User: The target is a DUF218 domain-containing protein from Zymoseptoria.

Target sequence: MTELTIPLPSSASPTFTHLILVCGHATYIGATTPSSASLDEQNWSLQSFQRSNPTTHKPGEHHTFLSHIHSAASLAASTPSSLLIFSGGQTTPTEPSNPDELTEAQSHARLLQMHISTLPASSQENLTYASENSATDSYQNLLFSILLFHHLTHAYPAHVTVITHAFKTPRFLHLHGPAIKFPAHRLRVLGINPPFTAQEAEETEIGERERGYAPWKEDLYGVGEVLGRKRRERGWDDERVKDGWMDELSDEVRELLEWKGGSTGREIFPKALPWEEEGAE

Starting binder: MKEYKLEFEKDEDGDLVLKGATLFDEETGYYISVPPFWGDDTEDDVKEALEILESELKNVKYILENS

The two are predicted to dock like this:
Amino acid sequence: MTELTIPLPSSASPTFTHLILVCGHATYIGATTPSSASLDEQNWSLQSFQRSNPTTHKPGEHHTFLSHIHSAASLAASTPSSLLIFSGGQTTPTEPSNPDELTEAQSHARLLQMHISTLPASSQENLTYASENSATDSYQNLLFSILLFHHLTHAYPAHVTVITHAFKTPRFLHLHGPAIKFPAHRLRVLGINPPFTAQEAEETEIGERERGYAPWKEDLYGVGEVLGRKRRERGWDDERVKDGWMDELSDEVRELLEWKGGSTGREIFPKALPWEEEGAE
Amino acid sequence: MKEYKLEFEKDEDGDLVLKGATLFDEETGYYISVPPFWGDDTEDDVKEALEILESELKNVKYILENS
């Protein structure tokens, strides 16, 4: 499930310190050749709001998802100490149009592979990537990718760049990062929005504030009735976590995975976590 | 037309720190944001942020031109 590509003809072994995380939003279900297949909206499993709208001249959001992937590849290729992780599980299980049963992360890794041949050879040598295949929401995108980074590299990242929609930046910086006590100065969001009309931008801001940020503010760990239900609807299954590589985590991190935000859902996890200090395990 | 915005705050030592950088491109409608990590040198942070914003707009335009 995890794809690790190391283009190292040299004698040097990489030391990874920087996690570049791409949050999944949809699954690519098209062919792997030609690379132009990724531009065809029909090759993506999109929700209705993500599809093109000829009345408003809105392009399909798959163009924005591609820009997230290409942005991540470019940043990772120019940052030799970085590990690129695509994050997102199988949010449409058993869908007939997804015959390979790909997760969002796996499908985005395929899109990267389709794109990688267009990069200079030196950039390809610096590009190492993997897929995080369990996450069903933005909190899990962040936490599980940090844990996968540690599993693969045996260190926690000194820096995290999250690549996602710009309008989600406040939930990552003000809610998700603090919820897992990842230091604010080591976390950033590289945000790219779809091209919105003025009305769409306003509606998106309101929707994010009221239906994204606000629920997360009241339920920091996503385990309450509203956010927990959304996880289950997206295919979240606690049994998969127990059966995966995550079973070998430290006691404190295992406790974090079970933490429910105390009696209010808003209480920060009370124990020290290994990533709070640079170089700590 | 491209619209850039930079946001700064002072840290505990009184030094300016770049907290946010955004680019809105009227031609494509894309909005891109990237605050830098808190580095040792604000001028380097601004330079990095602007380079990232320009690179990402180029990526977006490339994708649009090839769709």
């Amino acid at each position: 499930m995890t794809e690790l590509t190391i283009p190292l003809p040299s004698s040097a072994s990489p030391t990874f310190t920087h996690l570049i995380l791409v949050c999944g939003h949809a699954t690519y279900i098209g062919a792997t050749t030609p690379s132009s297949a990724s531009l065809d909206e029909q090759n993506w499993s999109l929700q209705s709001f993500q599809r093109s709208n000829p009345t408003t001249h809105k392009p399909g959001e798959h163009h924005t998802f591609l820009s997230h992937i290409h942005s991540a590849a470019s940043l990772a290729a120019s940052t030799p100490s970085s590990l690129l992780i695509f994050s997102g599980g199988q949010t449409t299980p058993t869908e007939p149009s997804n015959p390979d049963e790909l997760t969002e992360a796996q499908s985005h890794a395929r899109l990267l592979q389709m794109h990688i041949s267009t990069l200079p050879a030196s950039s390809q040598e610096n590009l190492t990537y993997a897929s995080e295949n369990s996450a069903t929401d933005s909190y899990q995108n962040l936490l599980f990718s940090i844990l996968l980074f540690h599993h693969l590299t045996h260190a926690y990242p000194a820096h995290v760049t999250v690549i996602t929609h710009a309008f989600k930046t406040p939930r990552f910086l003000h809610l998700h990062g603090p919820a897992i006590k990842f230091p604010a100065h080591r976390l950033r969001v590289l945000g790219i929005n779809p091209p919105f009309t003025a009305q769409e931008a306003e509606e998106t801001e309101i929707g994010e504030r009221e239906r994204g940020y606000a629920p997360w503010k009241e339920d920091l760990y996503g385990v309450g009735e509203v956010l927990g239900r959304k996880r289950r609807e997206r295919g979240w299954d606690d049994e998969r976590v127990k059966d995966g590589w995550m079973d070998e985590l430290s006691d404190e991190v295992r406790e974090l995975l079970e933490w429910k935000g105390g009696s209010t859902g808003r209480e920060i996890f009370p124990k020290a976590l290994p990533w709070e200090e640079e170089g700590a395990e | 037309m491209k619209e850039y915005k930079l946001e700064f705050e002072k840290d505990e030592d009184g030094d300016l720190v770049l907290k946010g950088a955004t680019l809105f491109d009227e031609e494509t409608g894309y909005y891109i944001s990237v605050p830098p990590f808190w580095g040792d040198d604000t001028e380097d942070d601004v330079k990095e942020a602007l380079e990232i914003l320009e690179s990402e707009l180029k990526n977006v335009k490339y994708i649009l031109e090839n769709s």

All structures here are computed, so every effect on binding is a prediction rather than a measurement.

Is leucine in place of the binder's Glu56 bad news for binding?

Expert: No, predicted binding rises sharply. On the binder's helix, Glu56 hydrogen-bonds to the target's Ser71 and rests against Leu190, while leucine touches only Ser71. Removing a charge beside a greasy residue may outweigh the lost bond. This candidate becomes the template, the best design so far.

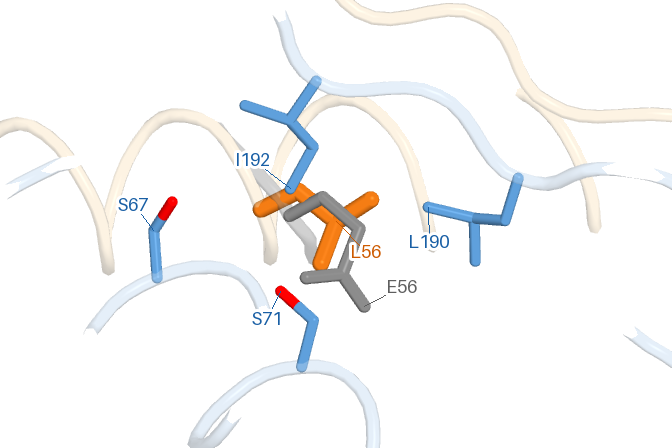
Leucine (orange) replaces Glu56 (gray) near the target's Ser71, Leu190 and Ile192 (blue). Here and below, any dashes link polar atoms that lie close in one sampled model; only those that persist from model to model count as bonds in the text.

User: What would you expect from threonine in place of Tyr31?

Expert: Probably much weaker binding. Threonine keeps this binder strand's backbone hydrogen bond to the target's Asn193, but loses tyrosine's packing against Ala166 and Asn193. Tyr31 stays.

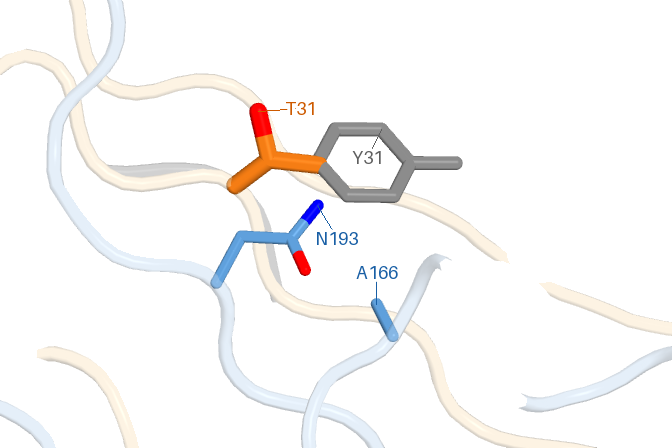
Threonine replaces Tyr31, with the target's Ala166 and Asn193.

User: Does asparagine in place of Ser33 make a weaker or stronger partner?

Expert: Weaker, the prediction suggests. Asparagine preserves this strand residue's hydrogen bonds to the target's Gly191, touches Ala166 and bonds to Thr169. Those gains don't explain the decline, and serine remains.

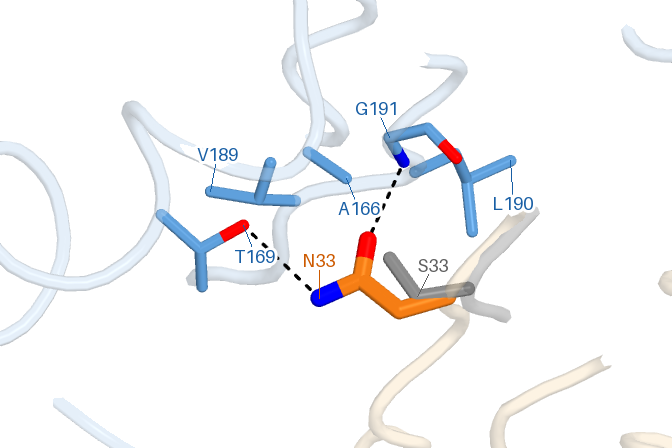
Asparagine replaces Ser33, with the target's Ala166, Thr169 and Gly191.

User: Does glutamine in place of Tyr31 hold the target more firmly than the template does?

Expert: No, far less firmly in the model. The backbone bond to the target's Asn193 survives, but the packing on Ala166 and Asn193 goes. New contacts from the binder's Pro35 and Asn59 don't make up the difference.

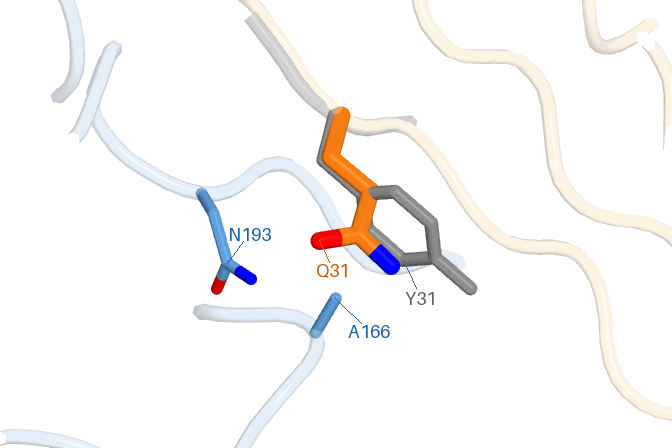
Glutamine replaces Tyr31, with the target's Ala166 and Asn193.

User: With aspartate in place of Ser33, does binding go down?

Expert: Yes, it is predicted to fall. Aspartate gains a hydrogen bond to the target's Thr169 and keeps the backbone pairing with Gly191, but loses serine's additional bond to that glycine. A charge may be awkward so close to the paired strands.

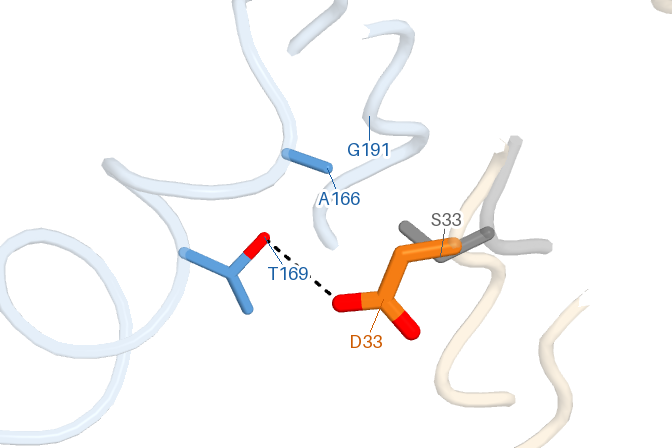
Aspartate replaces Ser33, with the target's Ala166, Thr169 and Gly191.

User: True or false: tryptophan in place of Tyr31 changes binding very little.

Expert: False; modeled binding deteriorates badly. Tryptophan keeps the backbone bond but not the packing on the target's Ala166 and Asn193, so being aromatic is apparently not enough. The template still carries only the Leu56 substitution.

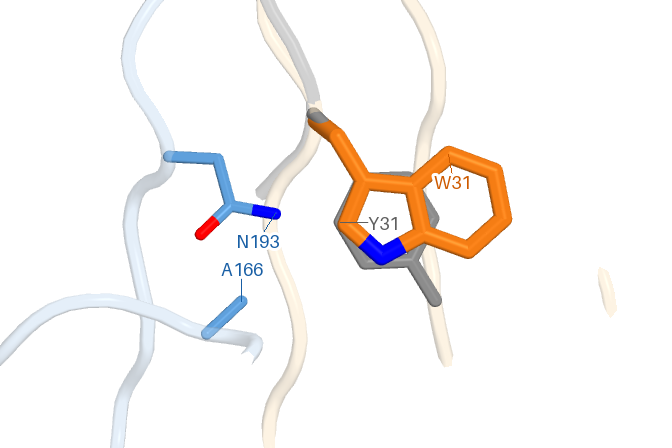
Tryptophan replaces Tyr31, with the target's Ala166 and Asn193.

User: Does methionine in place of Ile32 hurt binding?

Expert: No, predicted binding improves. Both side chains reach from the strand to the target's Ile192. The binder's Leu56 leaves the target's Ser71, while its Asn59 settles against His70 and Ser71 and hydrogen-bonds to Ser74. Flexible methionine may let the helix seat better. This is the new template.

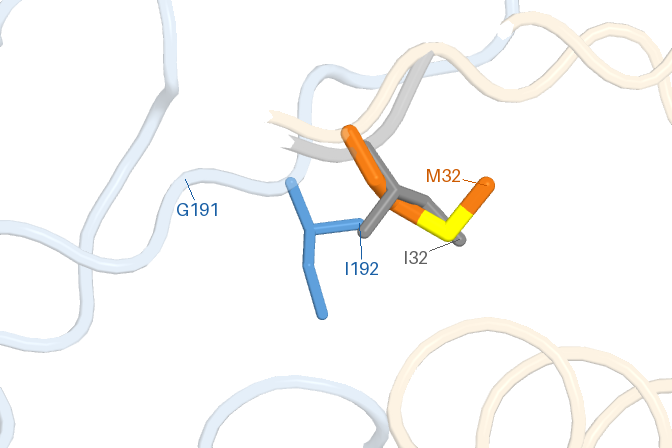
Methionine replaces Ile32, with the target's Gly191 and Ile192.

User: What should lysine in place of Ile63 do?

Expert: Probably weaken binding greatly. The binder's Ile63 nestles against His63, Leu66, Ser67 and His70 on a target helix, whereas lysine finds no lasting contact. The binder's Ser67 also loses its hydrogen bond to the target's His63. This patch seems to suit a compact hydrophobic group.

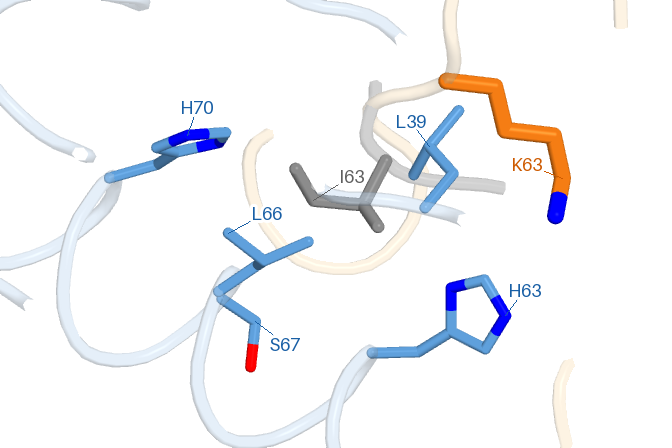
Lysine replaces Ile63, with the target's His63, Leu66, Ser67 and His70.

User: Is the candidate with phenylalanine in place of Val34 weaker or stronger?

Expert: Weaker, by prediction. Valine sits on the target's Leu190, and phenylalanine reaches Arg188 too. However, the binder's Asn59 and Ser67 lose their hydrogen bonds to the target's Ser74 and His63. Extra bulk on the strand may unsettle the helix.

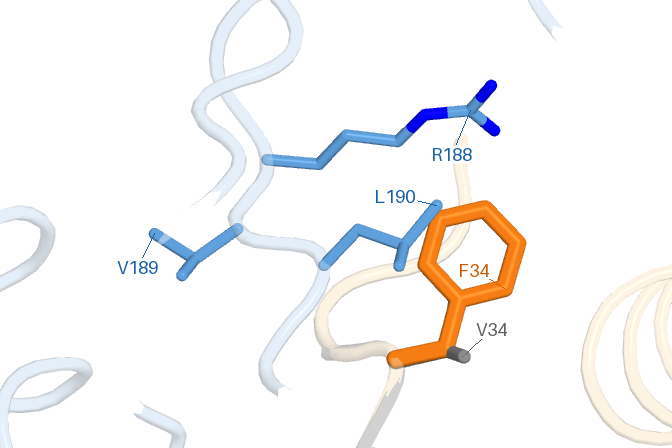
Phenylalanine replaces Val34, with the target's Arg188 and Leu190.

User: Does isoleucine in place of Val34 give a firmer hold than the template?

Expert: No, a looser one is expected. It also adds the target's Arg188 to the Leu190 contact, but the binder's Asn59 loses its bond to Ser74 and its Val60 leaves Ile192. Even one extra carbon seems too much, so valine stays.

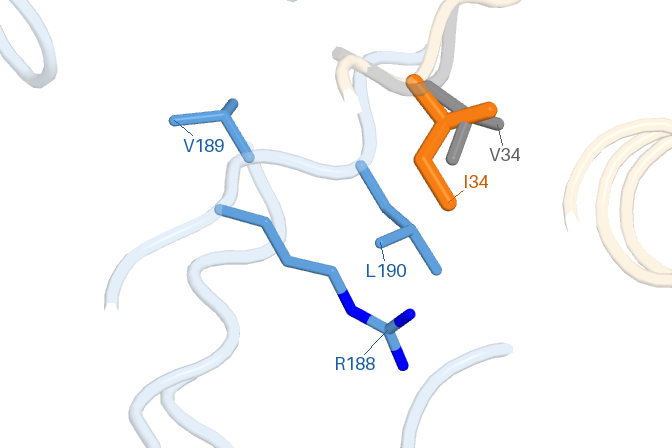
Isoleucine replaces Val34, with the target's Arg188 and Leu190.

User: Now that Met32 is present, does aspartate in place of Ser33 lower binding?

Expert: Yes, the computed binding drops. Serine here makes only the backbone bond with the target's Gly191. Aspartate adds another bond to Gly191, one to Thr169 and packing on Ala166, so lost contacts cannot account for the result.

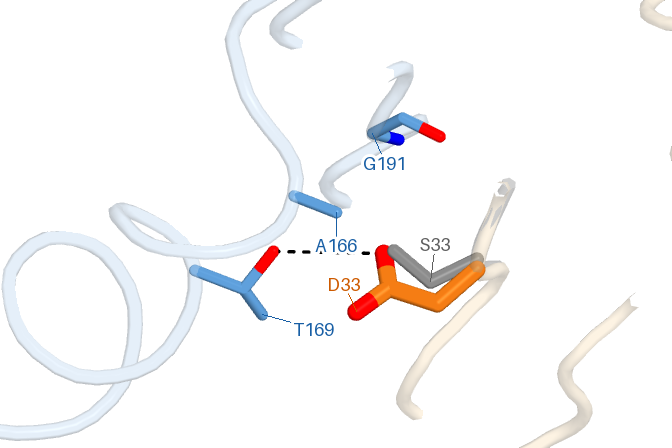
Aspartate replaces Ser33, with the target's Ala166, Thr169 and Gly191.

User: True or false: leucine in place of Tyr30 makes little difference.

Expert: False; predicted binding falls steeply. The binder's Tyr30 spans the target's Thr64, Ile192 and Pro195, while leucine reaches only Pro195. The binder's Asn59 also loses its bond to Ser74. The ring's length and breadth probably matter.

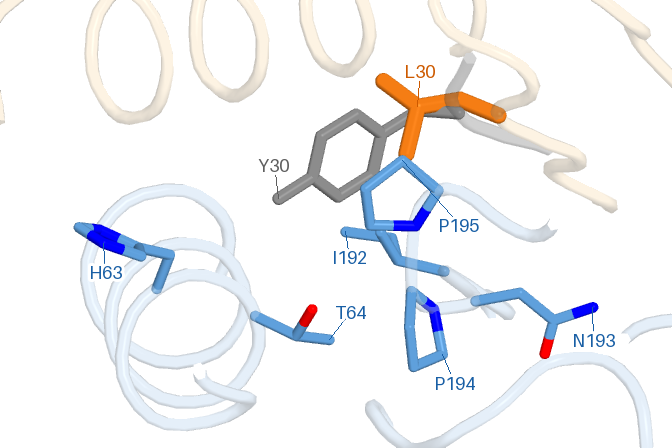
Leucine replaces Tyr30, with the target's Thr64, Ile192 and Pro195.

User: Is serine in place of Pro35 bad for binding?

Expert: No, binding rises in the model. Serine gives up proline's contact with the target's Thr169 but keeps the backbone bond to Val189, and the binder's Val34 now touches Arg188. Without proline's rigid ring, the strand may fit more comfortably. Ser35 joins Met32 and Leu56 in the template.

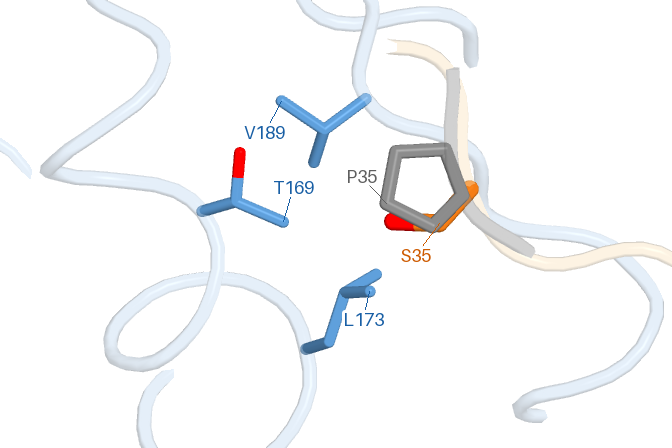
Serine replaces Pro35, with the target's Thr169, Leu173 and Val189.

User: What do you expect from glutamine in place of Ser33?

Expert: Probably a large loss of binding. The binder shifts, and this residue's backbone pairs with the target's Asn193 instead of Gly191. The binder's Tyr30 leaves Thr64 and Ile192 for Thr56 and Lys58, and its Tyr31 leaves Ala166. The longer side chain may not fit the original strand alignment.

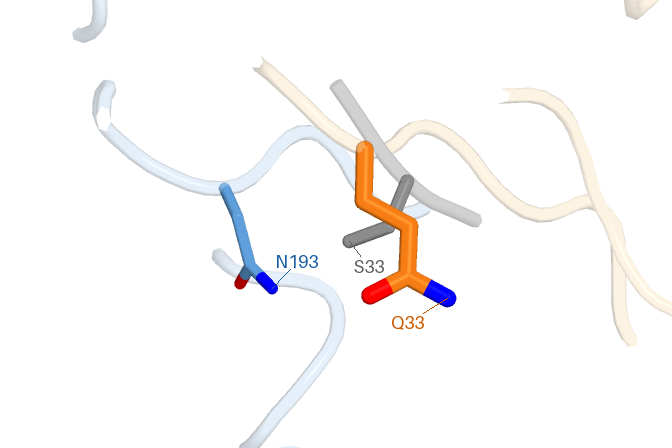
Glutamine replaces Ser33 near the target's Asn193, with the old binder laid onto the new pose.

User: Does tyrosine in place of Ile63 make a weaker or stronger partner?

Expert: Much weaker, according to the prediction. Tyrosine keeps isoleucine's contacts with the target's His63, Leu66 and His70, adds Leu39 and Ser67, and hydrogen-bonds to His70. But the binder moves, pulling its Tyr30 off Thr64 and Ile192 and its Tyr31 off Ala166. The ring seems to fit only at the strand's expense.

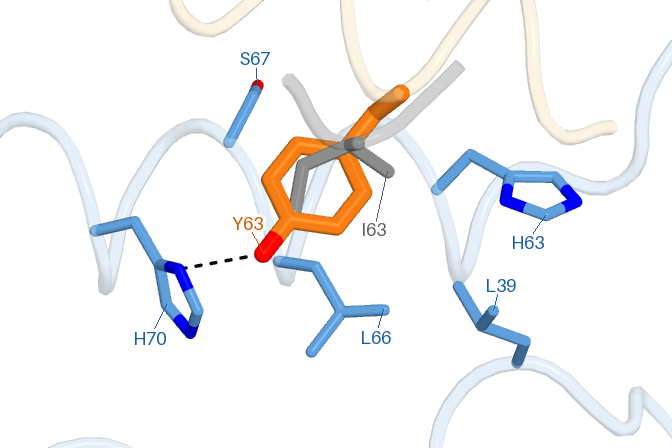
Tyrosine replaces Ile63, with the target's Leu39, His63, Leu66, Ser67 and His70.

User: On the current template, does threonine in place of Tyr31 hold the target more firmly?

Expert: No, about as firmly, in the model. Packing on the target's Ala166 and Asn193 disappears as before and the backbone bond remains, while the binder's Ser33 gains a bond to Gly191. This template may depend less on the ring, though the contacts don't settle why. Tyr31 stays.

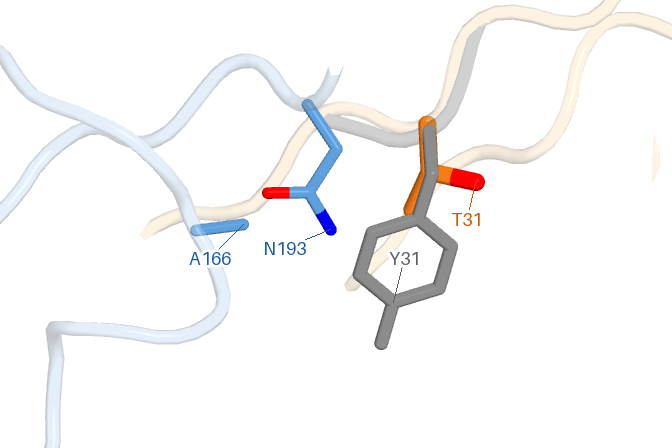
Threonine replaces Tyr31, with the target's Ala166 and Asn193.

User: Which design is best overall?

Expert: The one with Met32, Ser35 and Leu56. It is predicted to bind far better than the start, with a confidently modeled interface.

Final binder: MKEYKLEFEKDEDGDLVLKGATLFDEETGYYMSVSPFWGDDTEDDVKEALEILESLLKNVKYILENS

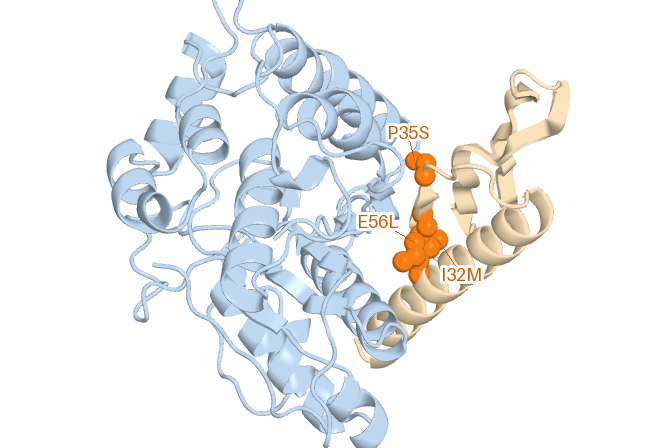
The final complex shows the target in pale blue, the binder in pale orange and the substituted side chains as orange spheres.

User: What does this target want from a binder?

Expert: The predictions favor a strand whose backbone pairs with the target's Asn193, Gly191 and Val189 through binder positions 31, 33 and 35. Along it, they prefer tyrosine's broad ring at 30, flexible methionine at 32, small serine at 33, compact valine at 34 and serine over proline at 35. Tyrosine is the safest choice at 31, although threonine matches it in the final background.

On the binder's helix, they favor hydrophobic leucine at 56, which ends up against the target's Leu190 and Ile192, and isoleucine at 63 against His63, Leu66 and His70. The binder's Asn59 bond to Ser74 and Glu48 salt bridge to Arg188 also feature, though neither binder residue is varied.

The models discourage glutamate at 56, lysine or tyrosine at 63, leucine at 30 and larger side chains at 33 or 34. Extra local contacts often come with weaker predicted binding, especially when the strand or helix loses its hold elsewhere.